# Interface substitutions in a nanobody against a DUF1874 domain-containing protein

A glutamine at the end of a target helix stood out in the modelled site, where the nanobody's CDR1, CDR2 and CDR3 loops all converged on it. The target was a DUF1874 domain-containing protein. All structures and effects on binding described here were computed, not measured at the bench.

Target sequence: MSTLYLLNSPVLSDYGQWRFEGPLSTEQARELASQGFVSAIGHDAAAAFMSELLDQAVPVNRTRIQMQAGDSALVLRLNARLPEGRVLDASEMREFPFELGLLTRTA

Starting nanobody sequence: EVQLVESGGGLVQTGDSLRLSCAASGSDLKDYSAAWFRQAPGKQRELVARVWPLGITVYADFAKVRFTISRDTAKQTVYLQMSSLRPEDTAVYYCAVFKGQEEYWGQGTQVTVSS

Folding the sequences together gives this model.
């Protein structure tokens, strides 16, 4: 099986061979996500941010994942701290510094 | 339902090139991602390369320079062009396609690279 995960940090779940590539455009990220995903984003603010970026609901899911060979993750990299206790609106998000990366376990 | 049939494997010598083909029937591949995996005896199956519908690709380190994944949606075929083959490339190569929860696999084609 080849699963796409959503992560808010580039965490390696095990020893193995990995590639981390990017940055991706928002259009590329939306295309990847359109084929289905499993959220592993554990923070409300990050999940809300990703929902706006992908234009679809991204639930909070506080879980450890174990990626297998062939699995990929779309990684949200926030380049500043999100405010505690509030969710950015769309205007604030457009100006927030972030990148999107693609993490793949190859072996 | 998608059915996949690999072809193009065989016995070759170190340094040779080989093109694997994966013919799909049943559904249009344009919305699927396609991948090649390989598995050598006694080793874990590993990703060789994957391509998504808009052309995003990922290659394993061993494949990045020597192998090219491509697809021809008009012919409903996925390709793996392999060059500069080495004995460690000996494996069964599997074609797979993915869309959402849909996952289809070929039965594999053997590639054997001799010294």
């Amino acid at each position: 099986m080849s699963t796409l995960y959503l992560l808010n940090s580039p965490v390696l779940s095990d020893y193995g061979q990995w590639r981390f590539e990017g940055p991706l455009s928002t259009e590329q990220a939306r295309e990847l996500a359109s084929q289905g995903f499993v959220s592993a984003i554990g923070h409300d603010a990050a999940a809300a941010f990703m929902s706006e970026l992908l234009d679809q609901a991204v639930p909070v899911n506080r879980t450890r994942i174990q990626m297998q060979a062939g699995d990929s993750a779309l990684v949200l990299r926030l380049n500043a701290r999100l405010p505690e206790g509030r969710v950015l609106d769309a205007s604030e998000m457009r100006e927030f510094p972030f990148e999107l990366g693609l993490l793949t376990r190859t072996a | 339902e998608v059915q996949l049939v690999e072809s193009g494997g065989g016995l070759v010598q170190t340094g040779d090139s080989l093109r694997l083909s994966c013919a799909a029937s049943g559904s249009d591949l344009k919305d699927y991602s396609a991948a090649w995996f390989r598995q050598a005896p006694g080793k874990q199956r590993e990703l060789v390369a994957r391509v998504w519908p808009l052309g995003i690709t990922v290659y394993a380190d061993f494949a990045k320079v020597r192998f090219t994944i491509s697809r021809d949606t008009a012919k409903q075929t996925v390709y793996l062009q392999m060059s500069s083959l080495r004995p460690e490339d000996t494996a069964v190569y599997y074609c797979a396609v993915f869309k959402g929860q849909e996952e289809y696999w070929g039965q594999g084609t053997q590639v054997t690279v001799s010294s």

Residues were numbered sequentially along each chain, not by an antibody scheme. The glutamine, target Q35, hydrogen-bonded with the backbones of binder D31 and G100. Binder W52 and I56 lay against target L32, while binder R50, F98 and E103 met the target's N-terminus. Framework residues extended the interface onto the target's strands. Each round altered the best design so far, called the reference, and was ranked against it.

## Round 1

R50L/I56L/Y59W, all in CDR2, ranked far worse than the starting design. Originally, R50 hydrogen-bonded to target S2, I56 rested against target Q28 and L32, and the Y59 backbone bonded to target R19. The variant could not be placed reliably on the target. Leucine cannot supply arginine's side-chain hydrogen bond, although that loss was not tested separately here.

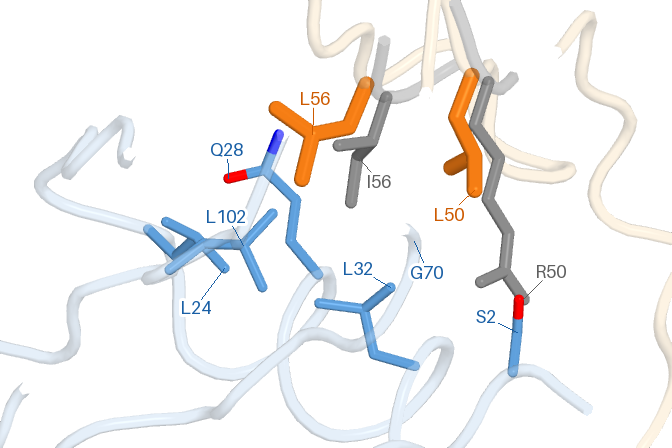
Binder I56L and R50L are shown with old side chains in gray and new ones in orange, and target residues including S2, Q28 and L32 in blue. Only one of the repeated predictions is pictured each time, with dashes for its possible hydrogen bonds; a bond that most other predictions lack is treated as absent in the text.

## Round 2

The pair D31L/W52H also ranked far worse. In the reference, the backbone of CDR1 residue D31 bonded to target Q35, and W52 in CDR2 covered target L32 and L102. The smaller, more polar histidine may have suited those leucines poorly, but no dependable complex emerged to separate the effects.

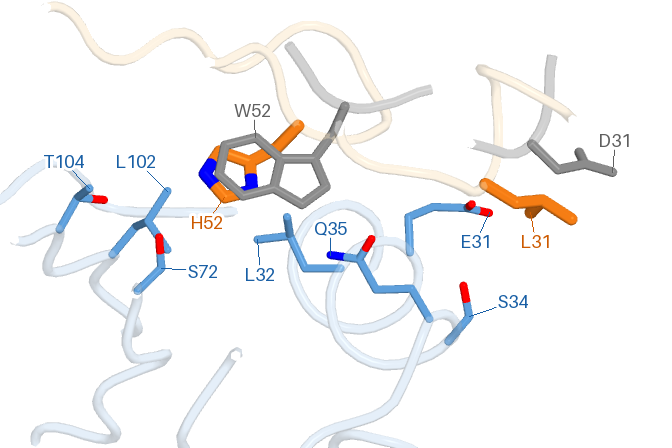
Binder W52H and D31L are shown with target residues including L32, Q35 and L102.

## Round 3

With R50K/V58N/E103D, the design ranked far worse and its position became uncertain. R50 had bonded to target S2, V58 in CDR2 had touched target T104, and E103 in CDR3 had bonded to the target M1 backbone. Lysine and aspartate preserved charge but shortened reach, while asparagine made a nonpolar position polar. Any of these could have mattered.

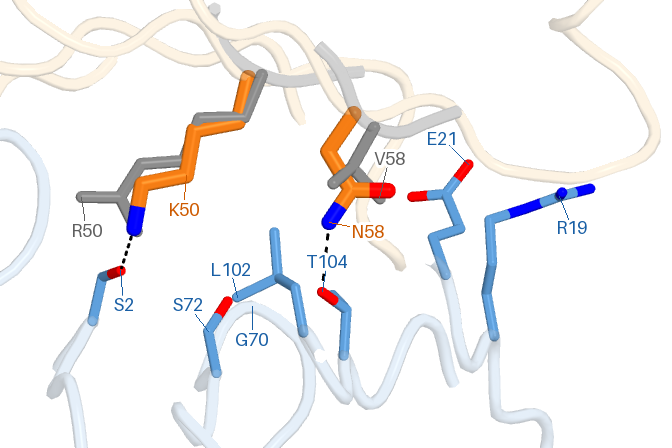
Binder V58N and R50K appear with target residues including S2, G70 and T104.

## Round 4

R50A/F98Y ranked far worse, leaving no trustworthy arrangement of the chains. Both original residues had met target S2, R50 by hydrogen bonding and F98, in CDR3, by packing. Alanine removed the bonding group and tyrosine added a ring hydroxyl, so either might have disturbed the fit at the target's N-terminus.

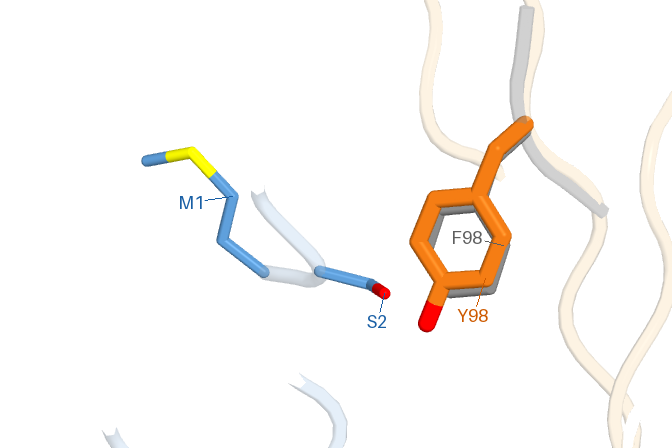
Binder F98Y is shown by target M1 and S2, with the variant laid onto the earlier design's pose.

## Round 5

The combination D31V/S33L/L54H ranked far worse. In CDR1, D31 had bonded to target Q35 through its backbone and S33 had only grazed it, while L54 in CDR2 had leaned on target E31. Hydrophobic bulk beside the glutamine may have been unfavorable, but the predicted complex was too uncertain to tell.

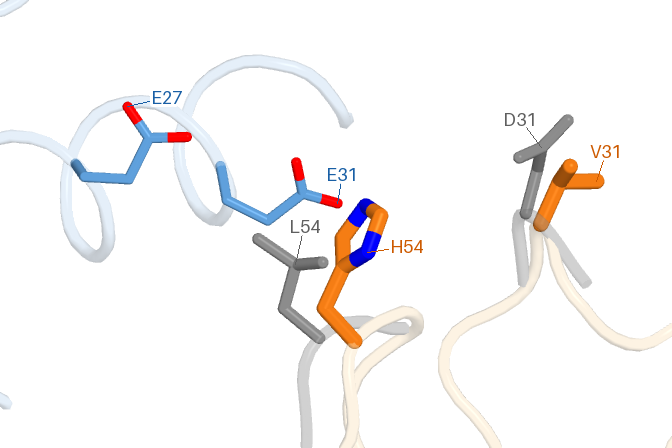
Binder L54H and D31V are overlaid on the earlier design's pose, with target E27 and E31.

## Round 6

W52F/F98W/G100S likewise ranked far worse, without a credible docking position. It shrank the ring lying on target L32 and L102, enlarged the ring beside target S2, and added a side chain where the CDR3 backbone bonded to that of target Q35. Their individual costs were unresolved, and the starting design remained the reference.

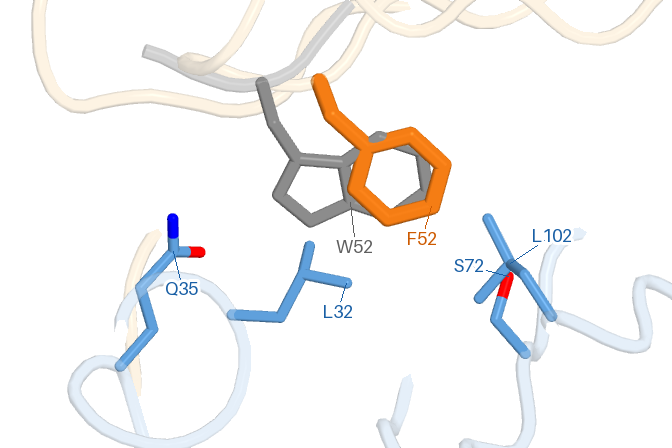
Binder W52F is drawn with target L32, Q35, S72 and L102.

## Round 7

F98H ranked better and became the reference. Histidine kept the packing that phenylalanine had made against target S2 and added a hydrogen bond to that residue's backbone. This CDR3 position apparently benefited from a polar side chain able to pair with the exposed main chain of the target's N-terminus.

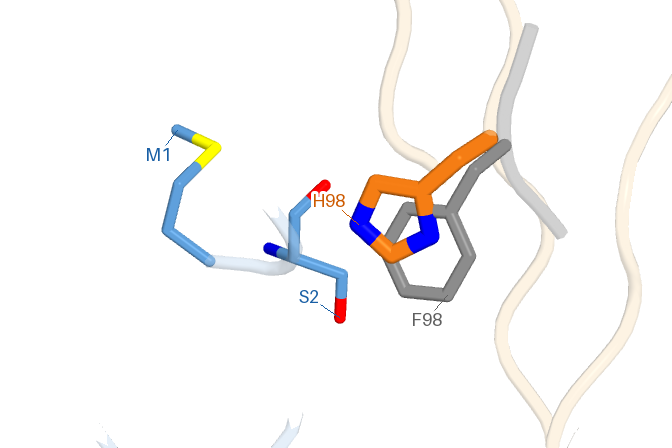
Binder F98H is shown beside target M1 and S2.

## Round 8

Against the new reference, I56L/V58Q ranked far worse. The original CDR2 residues had fitted against the target's helix (Q28 and L32) and strand (T104), respectively, whereas the variant had no reliable placement. Both substitutions removed branching at the beta carbon, suggesting that side-chain shape mattered on this surface.

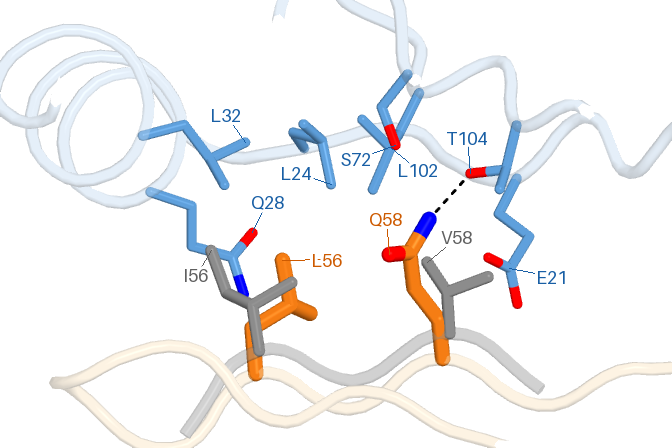
Binder V58Q and I56L appear with target residues including Q28, L32 and T104.

## Round 9

L54K/G100N ranked better, and both substitutions were carried forward. K54 still lay against target E31, and N100 retained the backbone-to-backbone bond with target Q35. Elsewhere, the binder gained hydrogen bonds from the S33 backbone to target Q35 and from E103 to target S2. R50 also settled against target S2, while W52 lost contact with target S72. Lysine's positive charge plausibly complemented the glutamate, but neither substitution could be credited alone.

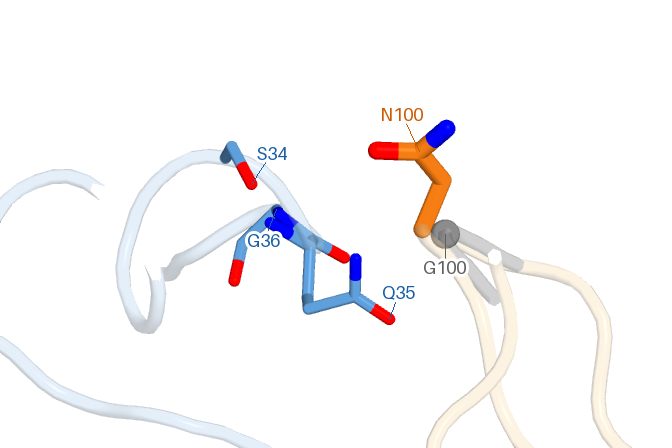
Binder G100N is shown with target S34, Q35 and G36.

## Round 10

S33N/K99R ranked about level with the reference and was not kept. N33 preserved the backbone bond to target Q35 and added a side-chain bond to it, while R50 gained a bond to the target G70 backbone. In CDR3, R99 only brushed target Q35, as lysine had. The contacts did not explain why the added bonds brought no gain.

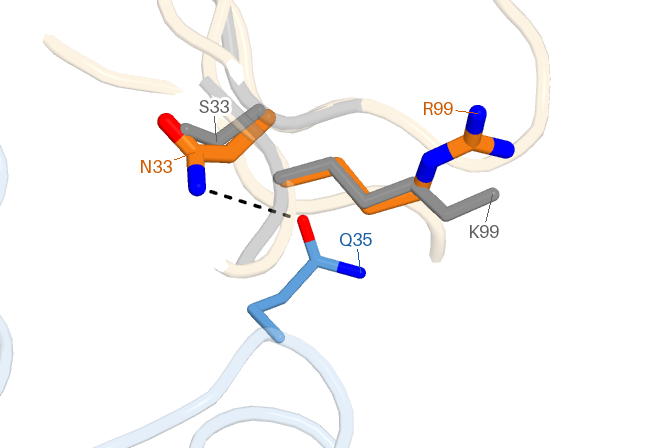
Binder S33N and K99R are drawn with target Q35.

## Round 11

The variant Y32W/R50L ranked far worse and could not be positioned with confidence. Binder Y32, in CDR1, had made only marginal contact with target Q35, whereas R50 had both bonded to and pressed against target S2. Losing arginine was again a plausible cause, although the larger tryptophan could have contributed.

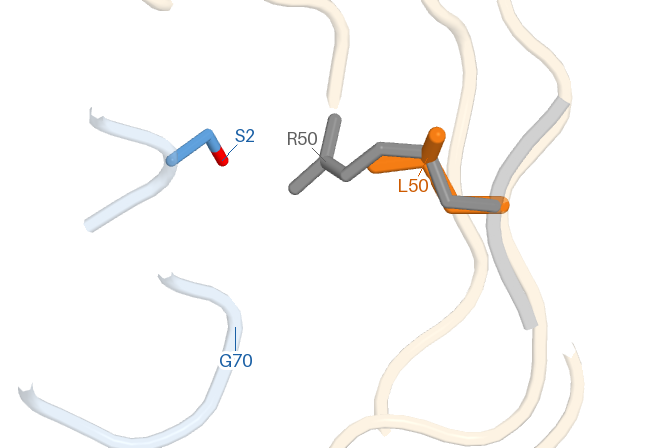
Binder R50L is superimposed on the earlier design's pose, beside target S2 and G70.

## Round 12

S33G/P53I/N100Y ranked far worse. G33 lost serine's backbone bond to target Q35, and binder D31 lost its own. In CDR2, I53 kept proline's packing against that glutamine and added a backbone bond, while Y100 retained its bond there and reached target G36. R50 also bonded to the target G70 backbone, and W52 touched target S72 again. These gains may have been outweighed by a loosening of CDR1 and CDR2, since introducing glycine and removing proline both increase backbone freedom.

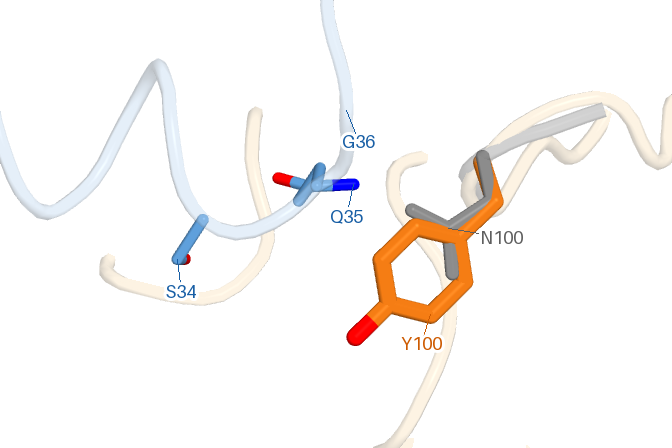
Binder N100Y appears with target S34, Q35 and G36.

## Round 13

V58Y alone ranked far worse, with no convincing complex predicted. Valine had sat against target T104, on a strand. A large aromatic ring probably could not fit the space occupied by that compact side chain.

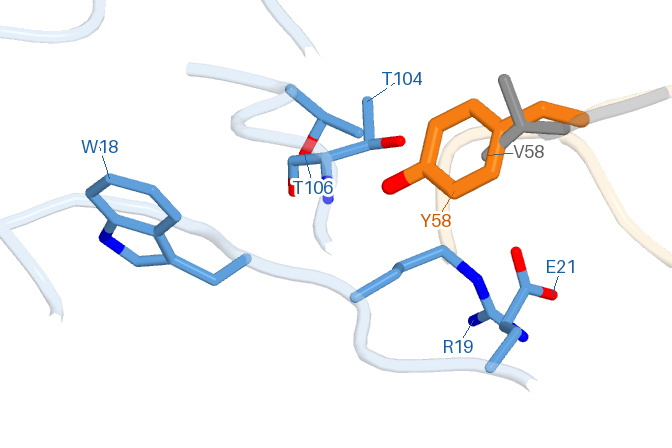
Binder V58Y is laid onto the earlier design's pose, with target residues including R19, T104 and T106.

## Round 14

The single substitution I56V ranked far worse. Isoleucine had packed against target Q28 and L32, and shortening it by one carbon left the binder without a dependable position. Together with the earlier variants containing I56L, this suggested that the helix surface favored both the length and the branching of isoleucine.

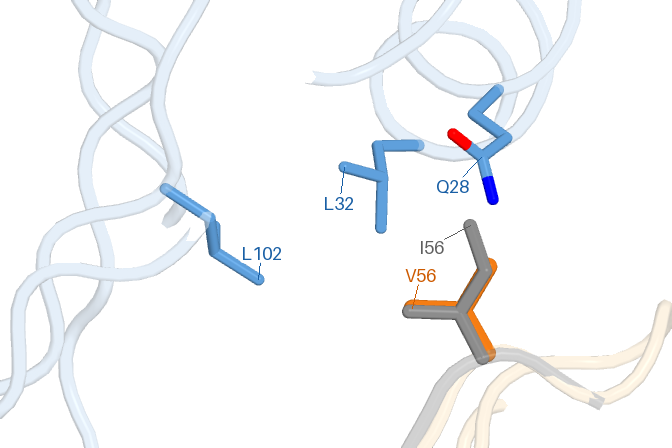
Binder I56V is overlaid on the earlier design's pose, with target Q28, L32 and L102.

## Round 15

S33N/H98N/Q101R ranked better and was adopted as the reference. N33 again added a side-chain bond to target Q35. N98 kept the bond to the target S2 backbone but gave up histidine's packing. In CDR3, Q101 had made no consistent contact, whereas R101 lay against target M1 and V38. Binder E103 gained packing on target S2, while R50 lost its packing there and bonded to the target G70 backbone.

Because S33N had brought no gain alongside K99R, the CDR3 changes were the likelier contributors, perhaps through arginine's long side chain covering nonpolar surface. No variant isolated them.

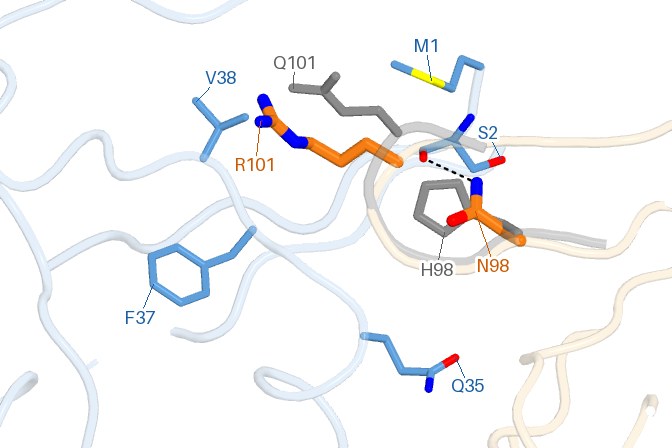
Binder H98N and Q101R are shown with target residues including M1, S2 and V38.

## Round 16

R50S ranked far worse. Arginine had bonded to target S2 and the target G70 backbone, but serine made no lasting contact. The N33 side-chain bond to target Q35 also disappeared, as did the packing of binder E46 on target A107 and of W52 on target L102. New contacts from W52 to target L4, and from binder E103 and W105 to target M1, did not compensate. Arginine's reach and hydrogen-bonding head thus appeared to hold the interface in register, consistent with the earlier variants carrying leucine, lysine or alanine there.

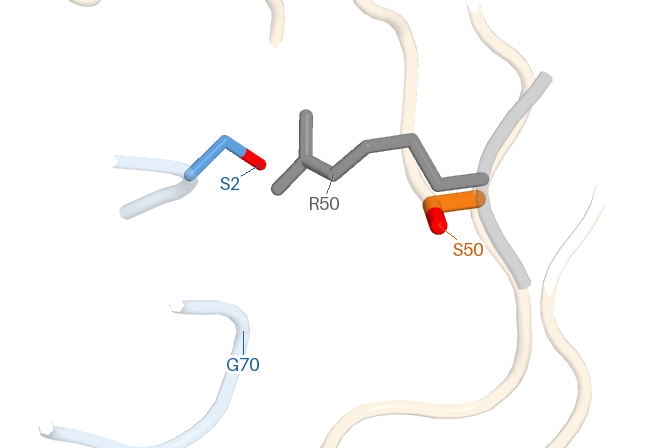
Binder R50S is drawn with target S2 and G70.

## The final design and the target's preferences

The best design came from round 15 and carried S33N/L54K/F98N/G100N/Q101R relative to the start. It ranked far better than the starting nanobody, and its interface was predicted with confidence.

Final nanobody sequence: EVQLVESGGGLVQTGDSLRLSCAASGSDLKDYNAAWFRQAPGKQRELVARVWPKGITVYADFAKVRFTISRDTAKQTVYLQMSSLRPEDTAVYYCAVNKNREEYWGQGTQVTVSS

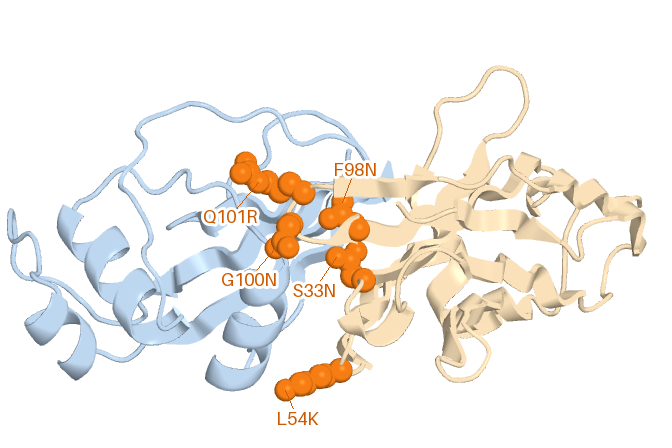
The whole final complex is shown with the target in pale blue, the binder in pale orange and side chains that differ from the start as orange spheres.

The predictions favored an intact CDR2 core: R50 bridging target S2 and G70, with W52, I56 and a compact V58 covering the surface around target L32, L102 and T104. Single substitutions supported this at positions 50, 56 and 58, whereas W52 was changed only in combinations. Framework contacts, including binder L47 with target T106 and a salt bridge from binder D61 to target R19, persisted but were never tested.

Around that core, the predictions favored polar side chains, most clearly a hydrogen-bonding histidine or asparagine at binder position 98, facing the target S2 backbone. Grouped substitutions also supported K54 beside target E31, N33 and N100 at target Q35, and a long R101 over target M1 and V38. They disfavored replacing R50, reshaping I56 or enlarging V58 and, less certainly, shrinking W52 or disturbing the CDR1 backbone bonds to target Q35.